# Fitting a minibinder to a charged surface of an EVE domain protein

A surface crowded with arginines and glutamates is awkward to bind. Its charges are comfortable in water, so a partner must compensate for those it buries while making use of whatever apolar surface lies between them. This site, on an EVE domain-containing protein from Pseudonocardia, posed that problem to a 63-residue minibinder. All structures and binding outcomes here were computed predictions, not measurements.

Target sequence: MRLTSADIGAWLFRCSPRSWADAAGDGRPVDGWCVLATYRLELISPGQPAVLWVTGSRGTRPEPGIWMAGFTTGEVDPGSGDRSPGDGAAGQKRRPRVGLRMTGLQSPVPRDRLRTDRRTERLEVLRVAHGSNPSYLTPEEKAAVEEMIGGWPHPA

Starting binder: MKTLKEMIEEDDLDGVWDYYYENGNDLTEEQAEEIAKVLNKHLDNEVIAIEFKGKYQLEFPRK

Computed backbone of the complex, before any changes:
Amino acid sequence: MRLTSADIGAWLFRCSPRSWADAAGDGRPVDGWCVLATYRLELISPGQPAVLWVTGSRGTRPEPGIWMAGFTTGEVDPGSGDRSPGDGAAGQKRRPRVGLRMTGLQSPVPRDRLRTDRRTERLEVLRVAHGSNPSYLTPEEKAAVEEMIGGWPHPA
Amino acid sequence: MKTLKEMIEEDDLDGVWDYYYENGNDLTEEQAEEIAKVLNKHLDNEVIAIEFKGKYQLEFPRK
């Protein structure tokens, strides 16, 4: 069953520990993220809440969980179906990129905390750790995360 | 370099997820169904193949 806009309280972007170290781990704002080209991209619009989820095993650095929050800009670069080889290695597909304005959280939310709260224990990212990118929070899940982080960050 | 078929035969879930991540907007129906089948053997969550613009992708129904 496809998601609809009513299902989306926030988008969740999946970040490997390596990508975290390269792109976001020094506290720099995140202005975009590469994603899988699914139907979900048609549901993205300006100003939707967004979080960055760092994957990994328990005990890794950073701990798996939500480390950044912010909003979508509404920009979606769909990537390539008709590929020009001039953008890199020959034959390389260019992935879709979603525009974001996310900043580091003062109070990141570890995966284990989300697993033990009834409001968030059913998150898609917890049910399917390597699943879709983007993943999502329902409106109720977003409200719970907002409480955990002390309010949703505002753009500067 | 393993193929998707080899990854499925070996229950190489990390390989299957990496394949999906690299190719998930360009799967055939057979590929998506085979991926969903192996994932359903190992996940507590249902995984289904859905069609989008003539290609296939995975979805994870909420229960």

A script made each variant from the incumbent, the best design up to that point. Target residues are labelled as such; all others belong to the binder.

## Methionine in place of Leu43, glutamate in place of Lys53

Both positions lay in loops, where Leu43 grazed target Val128 and Lys53 formed a salt bridge with target Glu42. The model rated the variant about as likely to bind, and the starting design stayed. Met43 packed against the valine, but Glu53 faced a like charge and Phe60 lost its backbone hydrogen bond to target Arg127. Gains and losses may have cancelled.

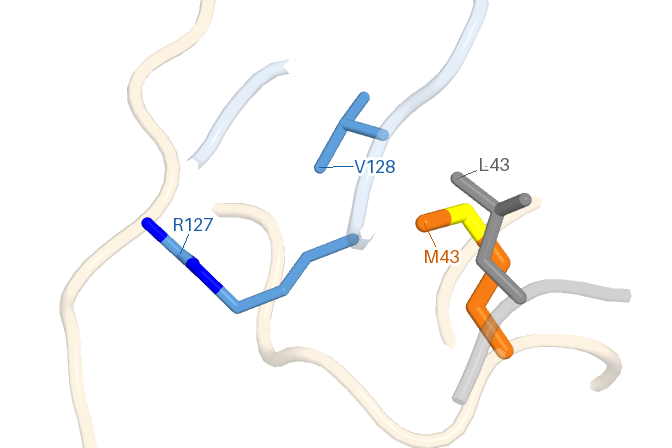
Methionine in place of Leu43 near target Arg127 and Val128, with the old side chain gray, the new one orange and target residues blue. In every panel, a dashed line is a polar contact in that particular model; the text follows the consensus of the predictions, so the two can differ.

## Glutamate in place of Tyr21, histidine in place of Phe52

Tyr21, in the second helix, packed and hydrogen-bonded with target Arg95 and Asn133. Phe52, on the first strand, lay against target Thr38, Tyr39 and Glu42. This variant was more likely to bind, by the model, and became the incumbent.

His52 still packed against the tyrosine and now hydrogen-bonded to target Glu42, while Glu21 kept only a backbone bond to target Arg95. A polar ring plausibly suited the neighboring carboxylate better, although either substitution could have supplied the gain.

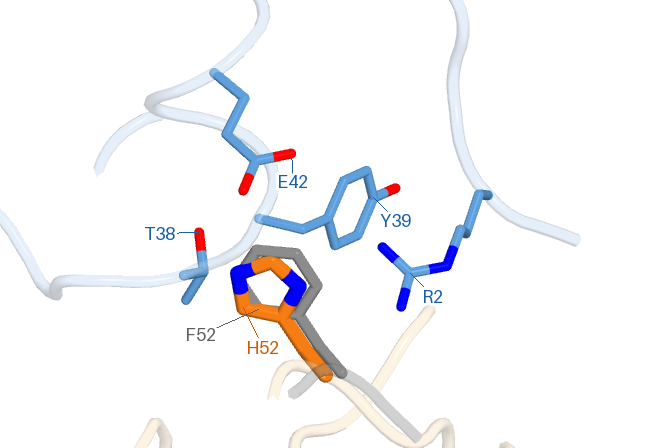
Histidine in place of Phe52, with target Arg2, Thr38, Tyr39 and Glu42.

## Glutamate in place of Trp17 and Asn25, methionine in place of Gln57

Helical Trp17 covered target Val128, His130 and Gly131, and loop residue Asn25 met target Ala37 and Thr38. Gln57, on the second strand, lay against target Thr38 and Tyr39, hydrogen-bonding to the latter's backbone. Binding became less likely in the model, and the incumbent stood.

Glu25 gained salt bridges to target Lys93 and Arg95, but Glu17 touched only the histidine and Met57 lacked the hydrogen bond. The new ion pairs apparently did not offset the losses.

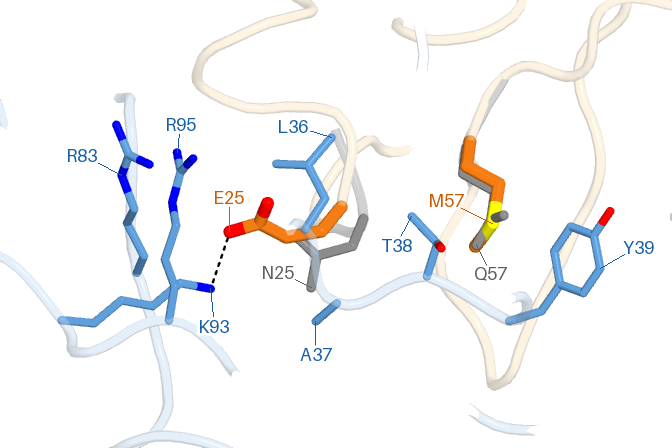
Glutamate in place of Asn25 and methionine in place of Gln57, near target Ala37, Tyr39, Lys93 and Arg95.

## Arginine in place of Glu22

In the incumbent, Glu22 of the second helix only brushed target Leu36 and Arg95. Reversing its charge left the predicted chance of binding about level, and the substitution was dropped. Arg22 merely skimmed the leucine, suggesting a peripheral position.

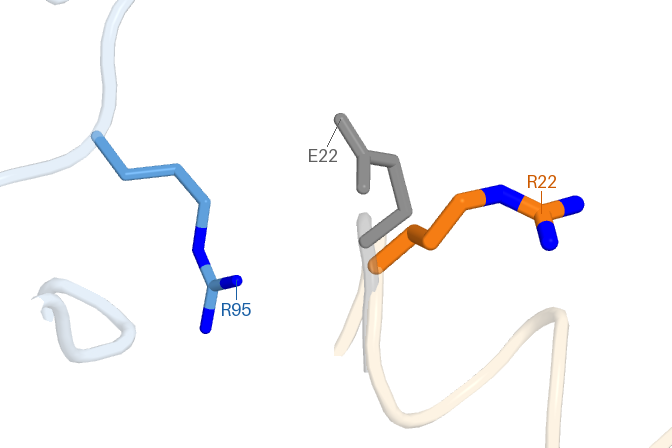
Arginine in place of Glu22, with target Arg95.

## Tryptophan in place of Glu59

Glu59, on the second strand, packed and hydrogen-bonded with target Tyr39 and formed a salt bridge with target Arg40, despite lying near target Glu124. With tryptophan, the design was far less likely to bind, by the model, and was discarded. No reliable placement emerged, perhaps because the bulky ring could not replace the carboxylate's polar interactions.

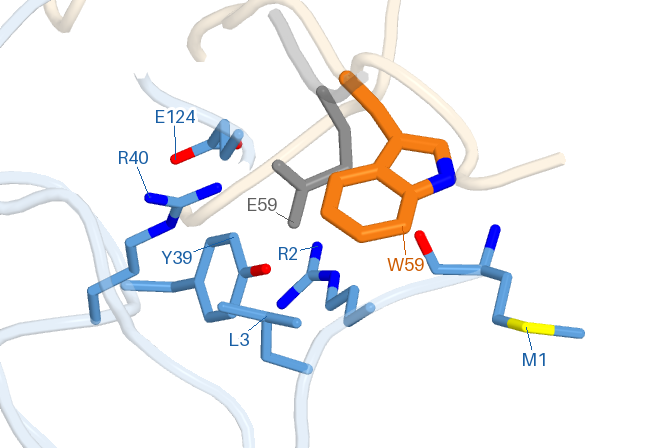
Tryptophan in place of Glu59, near target Tyr39, Arg40 and Glu124.

## Lysine in place of Glu59

Lysine reversed the charge at the same position, near both target Arg40 and target Glu124. The modelled likelihood of binding fell sharply, so Glu59 stayed. The complex was too uncertain to interpret, but pairing with the arginine seemed to matter more than relieving repulsion from the glutamate.

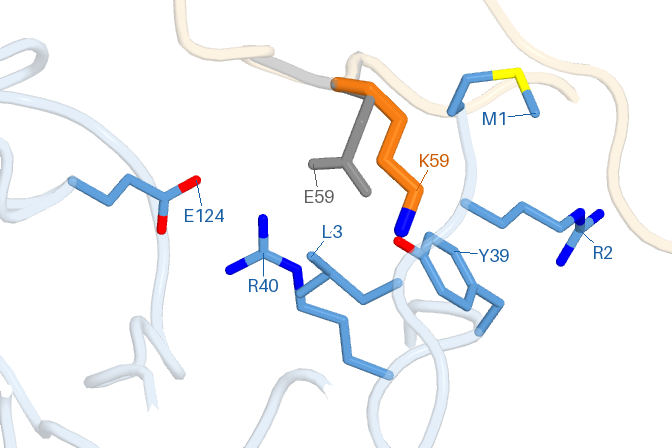
Lysine in place of Glu59, superimposed on the incumbent's pose near target Tyr39, Arg40 and Glu124.

## Tyrosine in place of Trp17, arginine in place of Ile48, tryptophan in place of Lys63

Trp17 rested on the patch around target His130, Ile48 of the first strand grazed target Met1, and terminal Lys63 made a backbone hydrogen bond to target Arg122. The model found this combination much less likely to bind, and it was set aside. Without a dependable pose, the loss could not be traced to any one substitution.

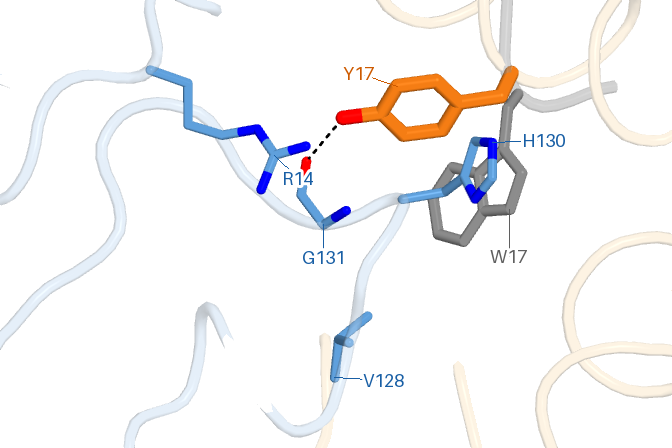
Tyrosine in place of Trp17, with target Arg14, Val128, His130 and Gly131.

## Lysine in place of Arg62

Arg62, in the binder's tail, formed a salt bridge with target Glu141 while sitting near the like charges of target Arg122 and Arg127. Predicted binding was essentially unchanged, and arginine was retained. Lys62 preserved the bridge and packed against both target arginines, so either cation seemed adequate.

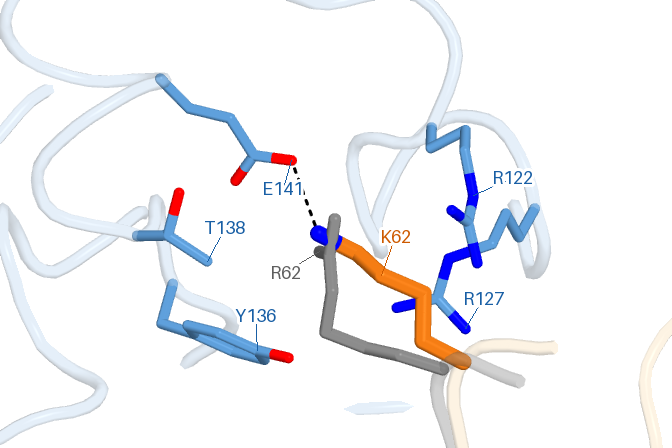
Lysine in place of Arg62, near target Arg122, Arg127 and Glu141.

## Tyrosine in place of Gln57, valine in place of Glu59

Both original strand residues hydrogen-bonded to target Tyr39, and Glu59 also paired with target Arg40. The variant came out far less likely to bind in the model and was not kept. It had no trustworthy docked arrangement. Losing Glu59 might have been enough, leaving the effect of Tyr57 unknown.

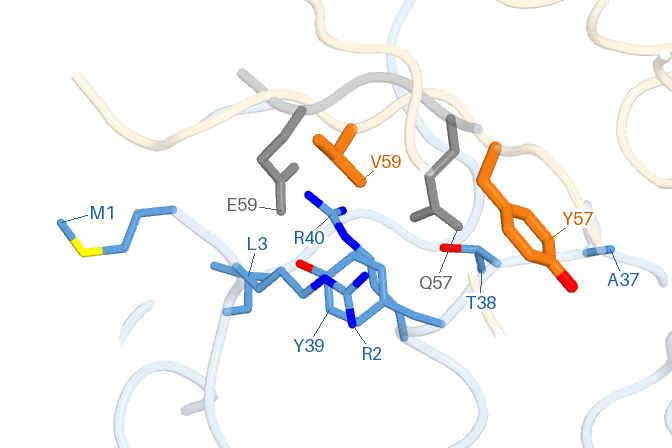
Tyrosine in place of Gln57 and valine in place of Glu59, near target Thr38, Tyr39 and Arg40.

## Glutamine in place of Asn25, leucine in place of His52, valine in place of Gln57

Asn25 touched target Ala37 and Thr38, while His52 and Gln57 hydrogen-bonded to target Glu42 and Tyr39, respectively. By the model, binding was much less likely, and the incumbent remained. The binder could not be placed with confidence, possibly because leucine and valine side chains offered neither hydrogen bond.

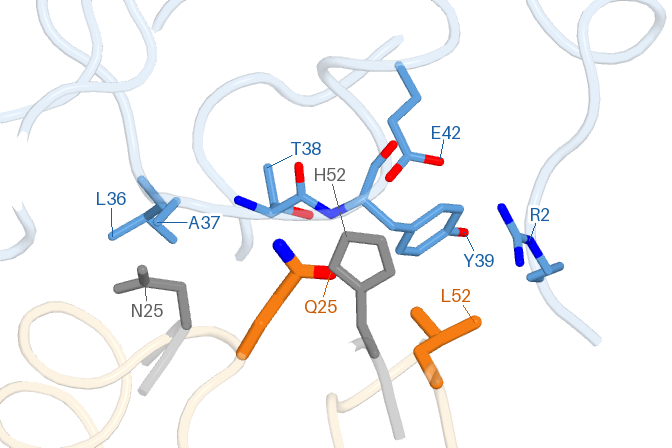
Glutamine in place of Asn25 and leucine in place of His52, near target Ala37, Thr38, Tyr39 and Glu42.

## Isoleucine in place of Asn23, tryptophan in place of Ile48, tyrosine in place of Lys53

Helical Asn23 lightly touched target Lys93, Ile48 grazed target Met1, and Lys53 paired with target Glu42. The computed prospect of binding dropped steeply, and none of these substitutions was kept.

Ile23 made no consistent contact, Trp48 packed against the methionine, and Tyr53 gave up the salt bridge. That bridge had been lost before without net cost, and Asp26 gained another to target Lys93, so the contacts did not explain so large a fall.

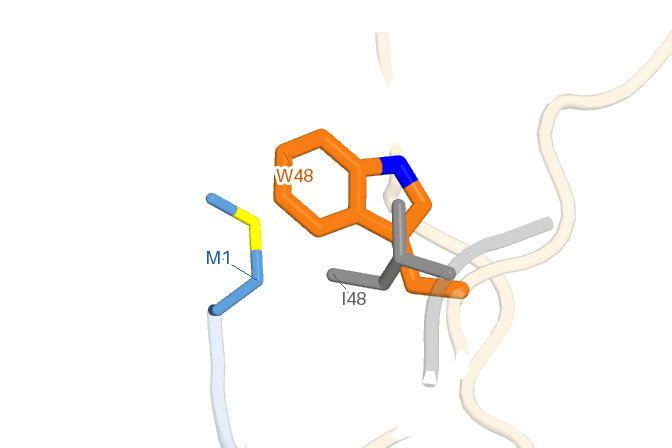
Tryptophan in place of Ile48, with target Met1.

## Glycine in place of Asn25

Asn25 sat in the loop after the second helix, against target Ala37 and Thr38. Removing its side chain made the design more likely to bind, by the model, and Gly25 was carried forward.

Glycine hardly touched those residues, but Tyr20 now packed against target Gly131, and Glu21 exchanged its backbone bond to target Arg95 for a hydrogen bond to target His130. A smaller, more flexible residue may have let the helix settle differently.

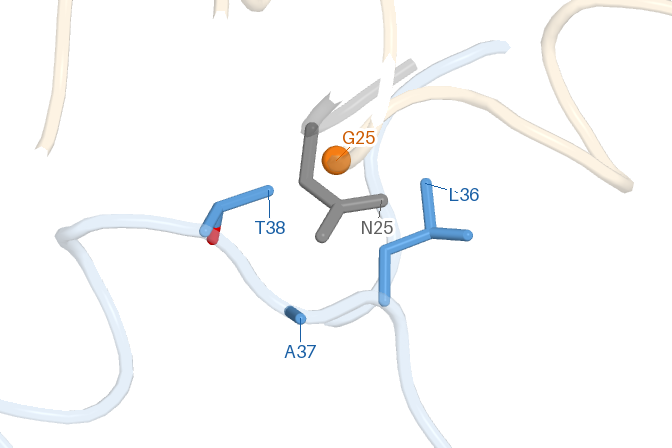
Glycine in place of Asn25, with target Leu36, Ala37 and Thr38.

## Tyrosine in place of Ile50

Ile50, on the first strand, leaned on target Tyr39. The model judged the variant less likely to bind, so isoleucine stayed. Tyr50 kept that contact and also reached target Arg2, but Gln57 stopped packing against target Tyr39. The larger ring may have disturbed its neighbor's fit.

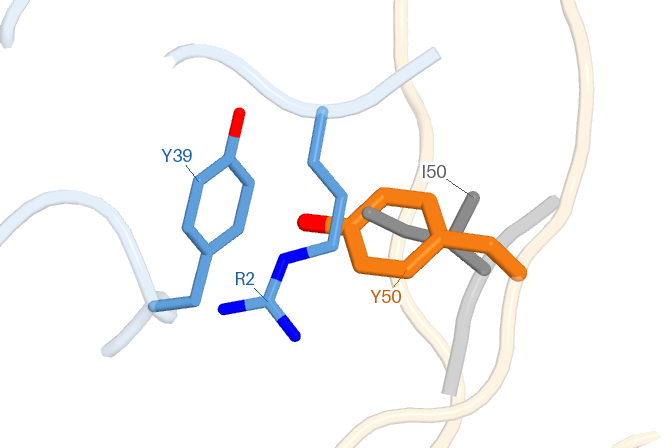
Tyrosine in place of Ile50, with target Arg2 and Tyr39.

## Glutamate in place of Trp17, glutamine in place of Glu34 and Asn45

Trp17 still covered target Val128, His130 and Gly131. Glu34, in the third helix, had no regular partner, and loop residue Asn45 hydrogen-bonded to target Arg127 and touched target Val128. Together the substitutions made binding more likely in the model, giving a new incumbent.

Gln45 kept the asparagine's contacts, Gln34 stayed off the interface, and Glu17 touched only the histidine. Phe60 gained packing against target Glu124 and Gly131, perhaps using room the tryptophan had vacated. Glu17 had also appeared in a losing variant, however, and no single substitution could be credited.

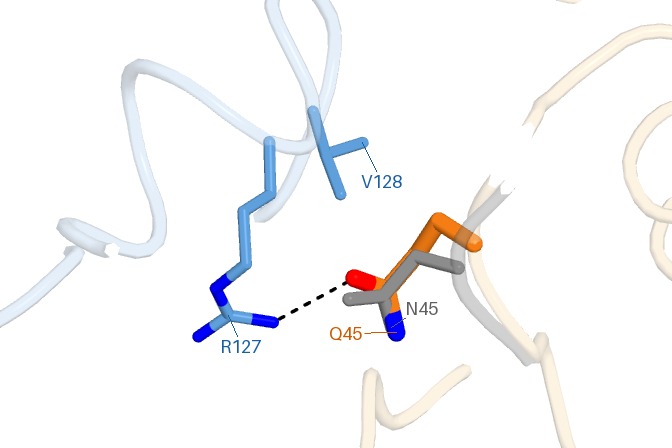
Glutamine in place of Asn45, with target Arg127 and Val128.

## Asparagine in place of Phe60

Just beyond the second strand, Phe60 lay against target Glu124, Val128 and Gly131, with a backbone hydrogen bond to target Arg127. The variant was far less likely to bind, by the model, and was rejected.

Asn60 still contacted the arginine and valine, but the other packing disappeared, as did the hydrogen bonds from Glu21 to target His130 and from Gln45 to target Arg127. The ring probably braced this whole region.

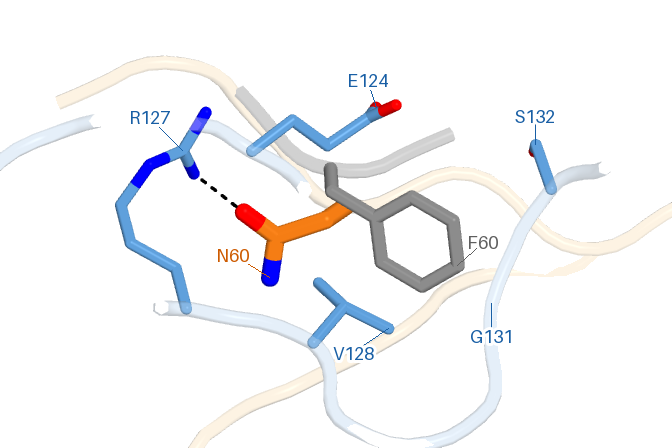
Asparagine in place of Phe60, near target Glu124, Arg127, Val128 and Gly131.

## Arginine in place of Lys55

Lys55, on the second strand, had no lasting contact with the target. The modelled chance of binding scarcely moved, and lysine stayed. Arg55 found no partner either, consistent with a conservative change outside the interface.

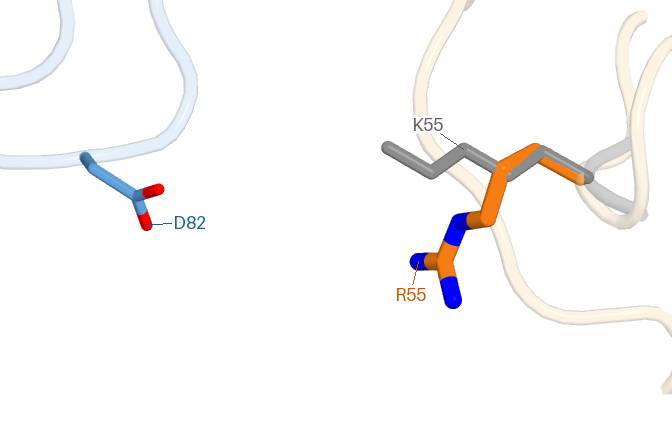
Arginine in place of Lys55, with target Asp82.

## Tryptophan in place of Tyr20, tyrosine in place of Asp26 and Glu51

Helical Tyr20 met target Gly131, loop residue Asp26 brushed target Pro85, and strand residue Glu51 made a backbone hydrogen bond to target Arg2. The model rated binding less likely, leaving the incumbent in place.

Trp20 spread onto target Leu36 and Ser132, Tyr26 reached target Ala37, Arg83 and Gly86, and Tyr51 kept the backbone bond. Phe60 lost its packing against target Glu124, so the broader contact may have come at the expense of the existing fit.

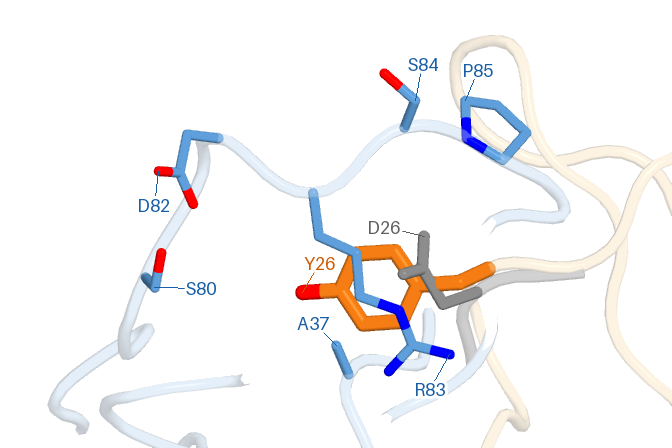
Tyrosine in place of Asp26, near target Ala37, Arg83 and Pro85.

## Phenylalanine in place of Lys53, arginine in place of Lys55, leucine in place of Glu59

Lys53 and Glu59 formed salt bridges with target Glu42 and Arg40, respectively, while Lys55 had no partner. This variant was predicted to be far less likely to bind and went no further. It yielded no credible pose, and the earlier single substitutions made the loss of Glu59 the leading suspect.

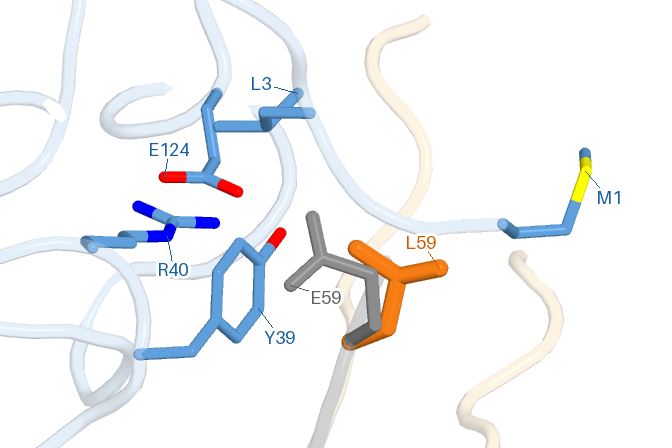
Leucine in place of Glu59, superimposed on the incumbent's pose near target Tyr39, Arg40 and Glu124.

## Arginine in place of Glu17, glutamine in place of Tyr19, proline in place of Leu27

Glu17 touched target His130, whereas helical Tyr19 and loop residue Leu27 made no persistent target contact. Binding became much less likely in the model, and the incumbent held. No convincing complex emerged. Arginine may have been repelled by the basic surface, or the other substitutions may have unsettled the binder's fold.

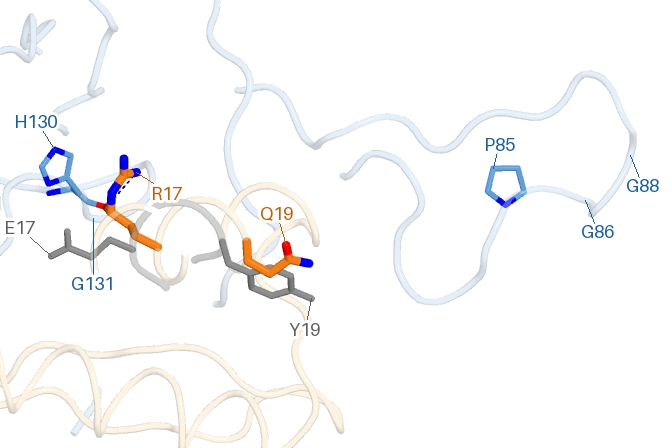
Arginine in place of Glu17 and glutamine in place of Tyr19, with target Pro85, His130 and Gly131.

## The resulting design and what the target favored

The best design carried glutamate in place of Trp17 and Tyr21, glycine in place of Asn25, glutamine in place of Glu34 and Asn45, and histidine in place of Phe52. By the model it was far more likely to bind than the starting design, and its interface was confidently predicted.

Final binder: MKTLKEMIEEDDLDGVEDYYEENGGDLTEEQAEQIAKVLNKHLDQEVIAIEHKGKYQLEFPRK

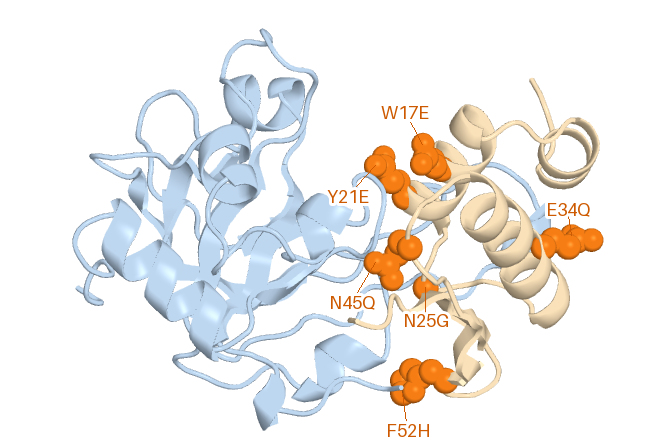
The whole final complex, with the target pale blue, the binder pale orange and side chains that differ from the start as orange spheres.

The predictions most clearly favored glutamate at binder position 59, engaging target Tyr39 and Arg40, and phenylalanine at 60, against target Val128 and its neighbors. Glycine at 25 was the only gain isolated by a single substitution, and either arginine or lysine at 62 served to pair with target Glu141.

On less direct evidence, they favored polar side chains around that core: Gln57 for the backbone of target Tyr39, His52 for target Arg2 and Glu42, and Gln45 for target Arg127. In the final complex, Glu21 both hydrogen-bonded to target His130 and formed a salt bridge with target Arg14.

The predictions argued against replacing Glu59, trading Phe60 for a small polar residue, or putting tyrosine in place of Ile50. Variants with larger aromatics at the rim gained contacts yet fared worse, suggesting that matched charges and hydrogen bonds around a well-seated phenylalanine suited this site better than added bulk.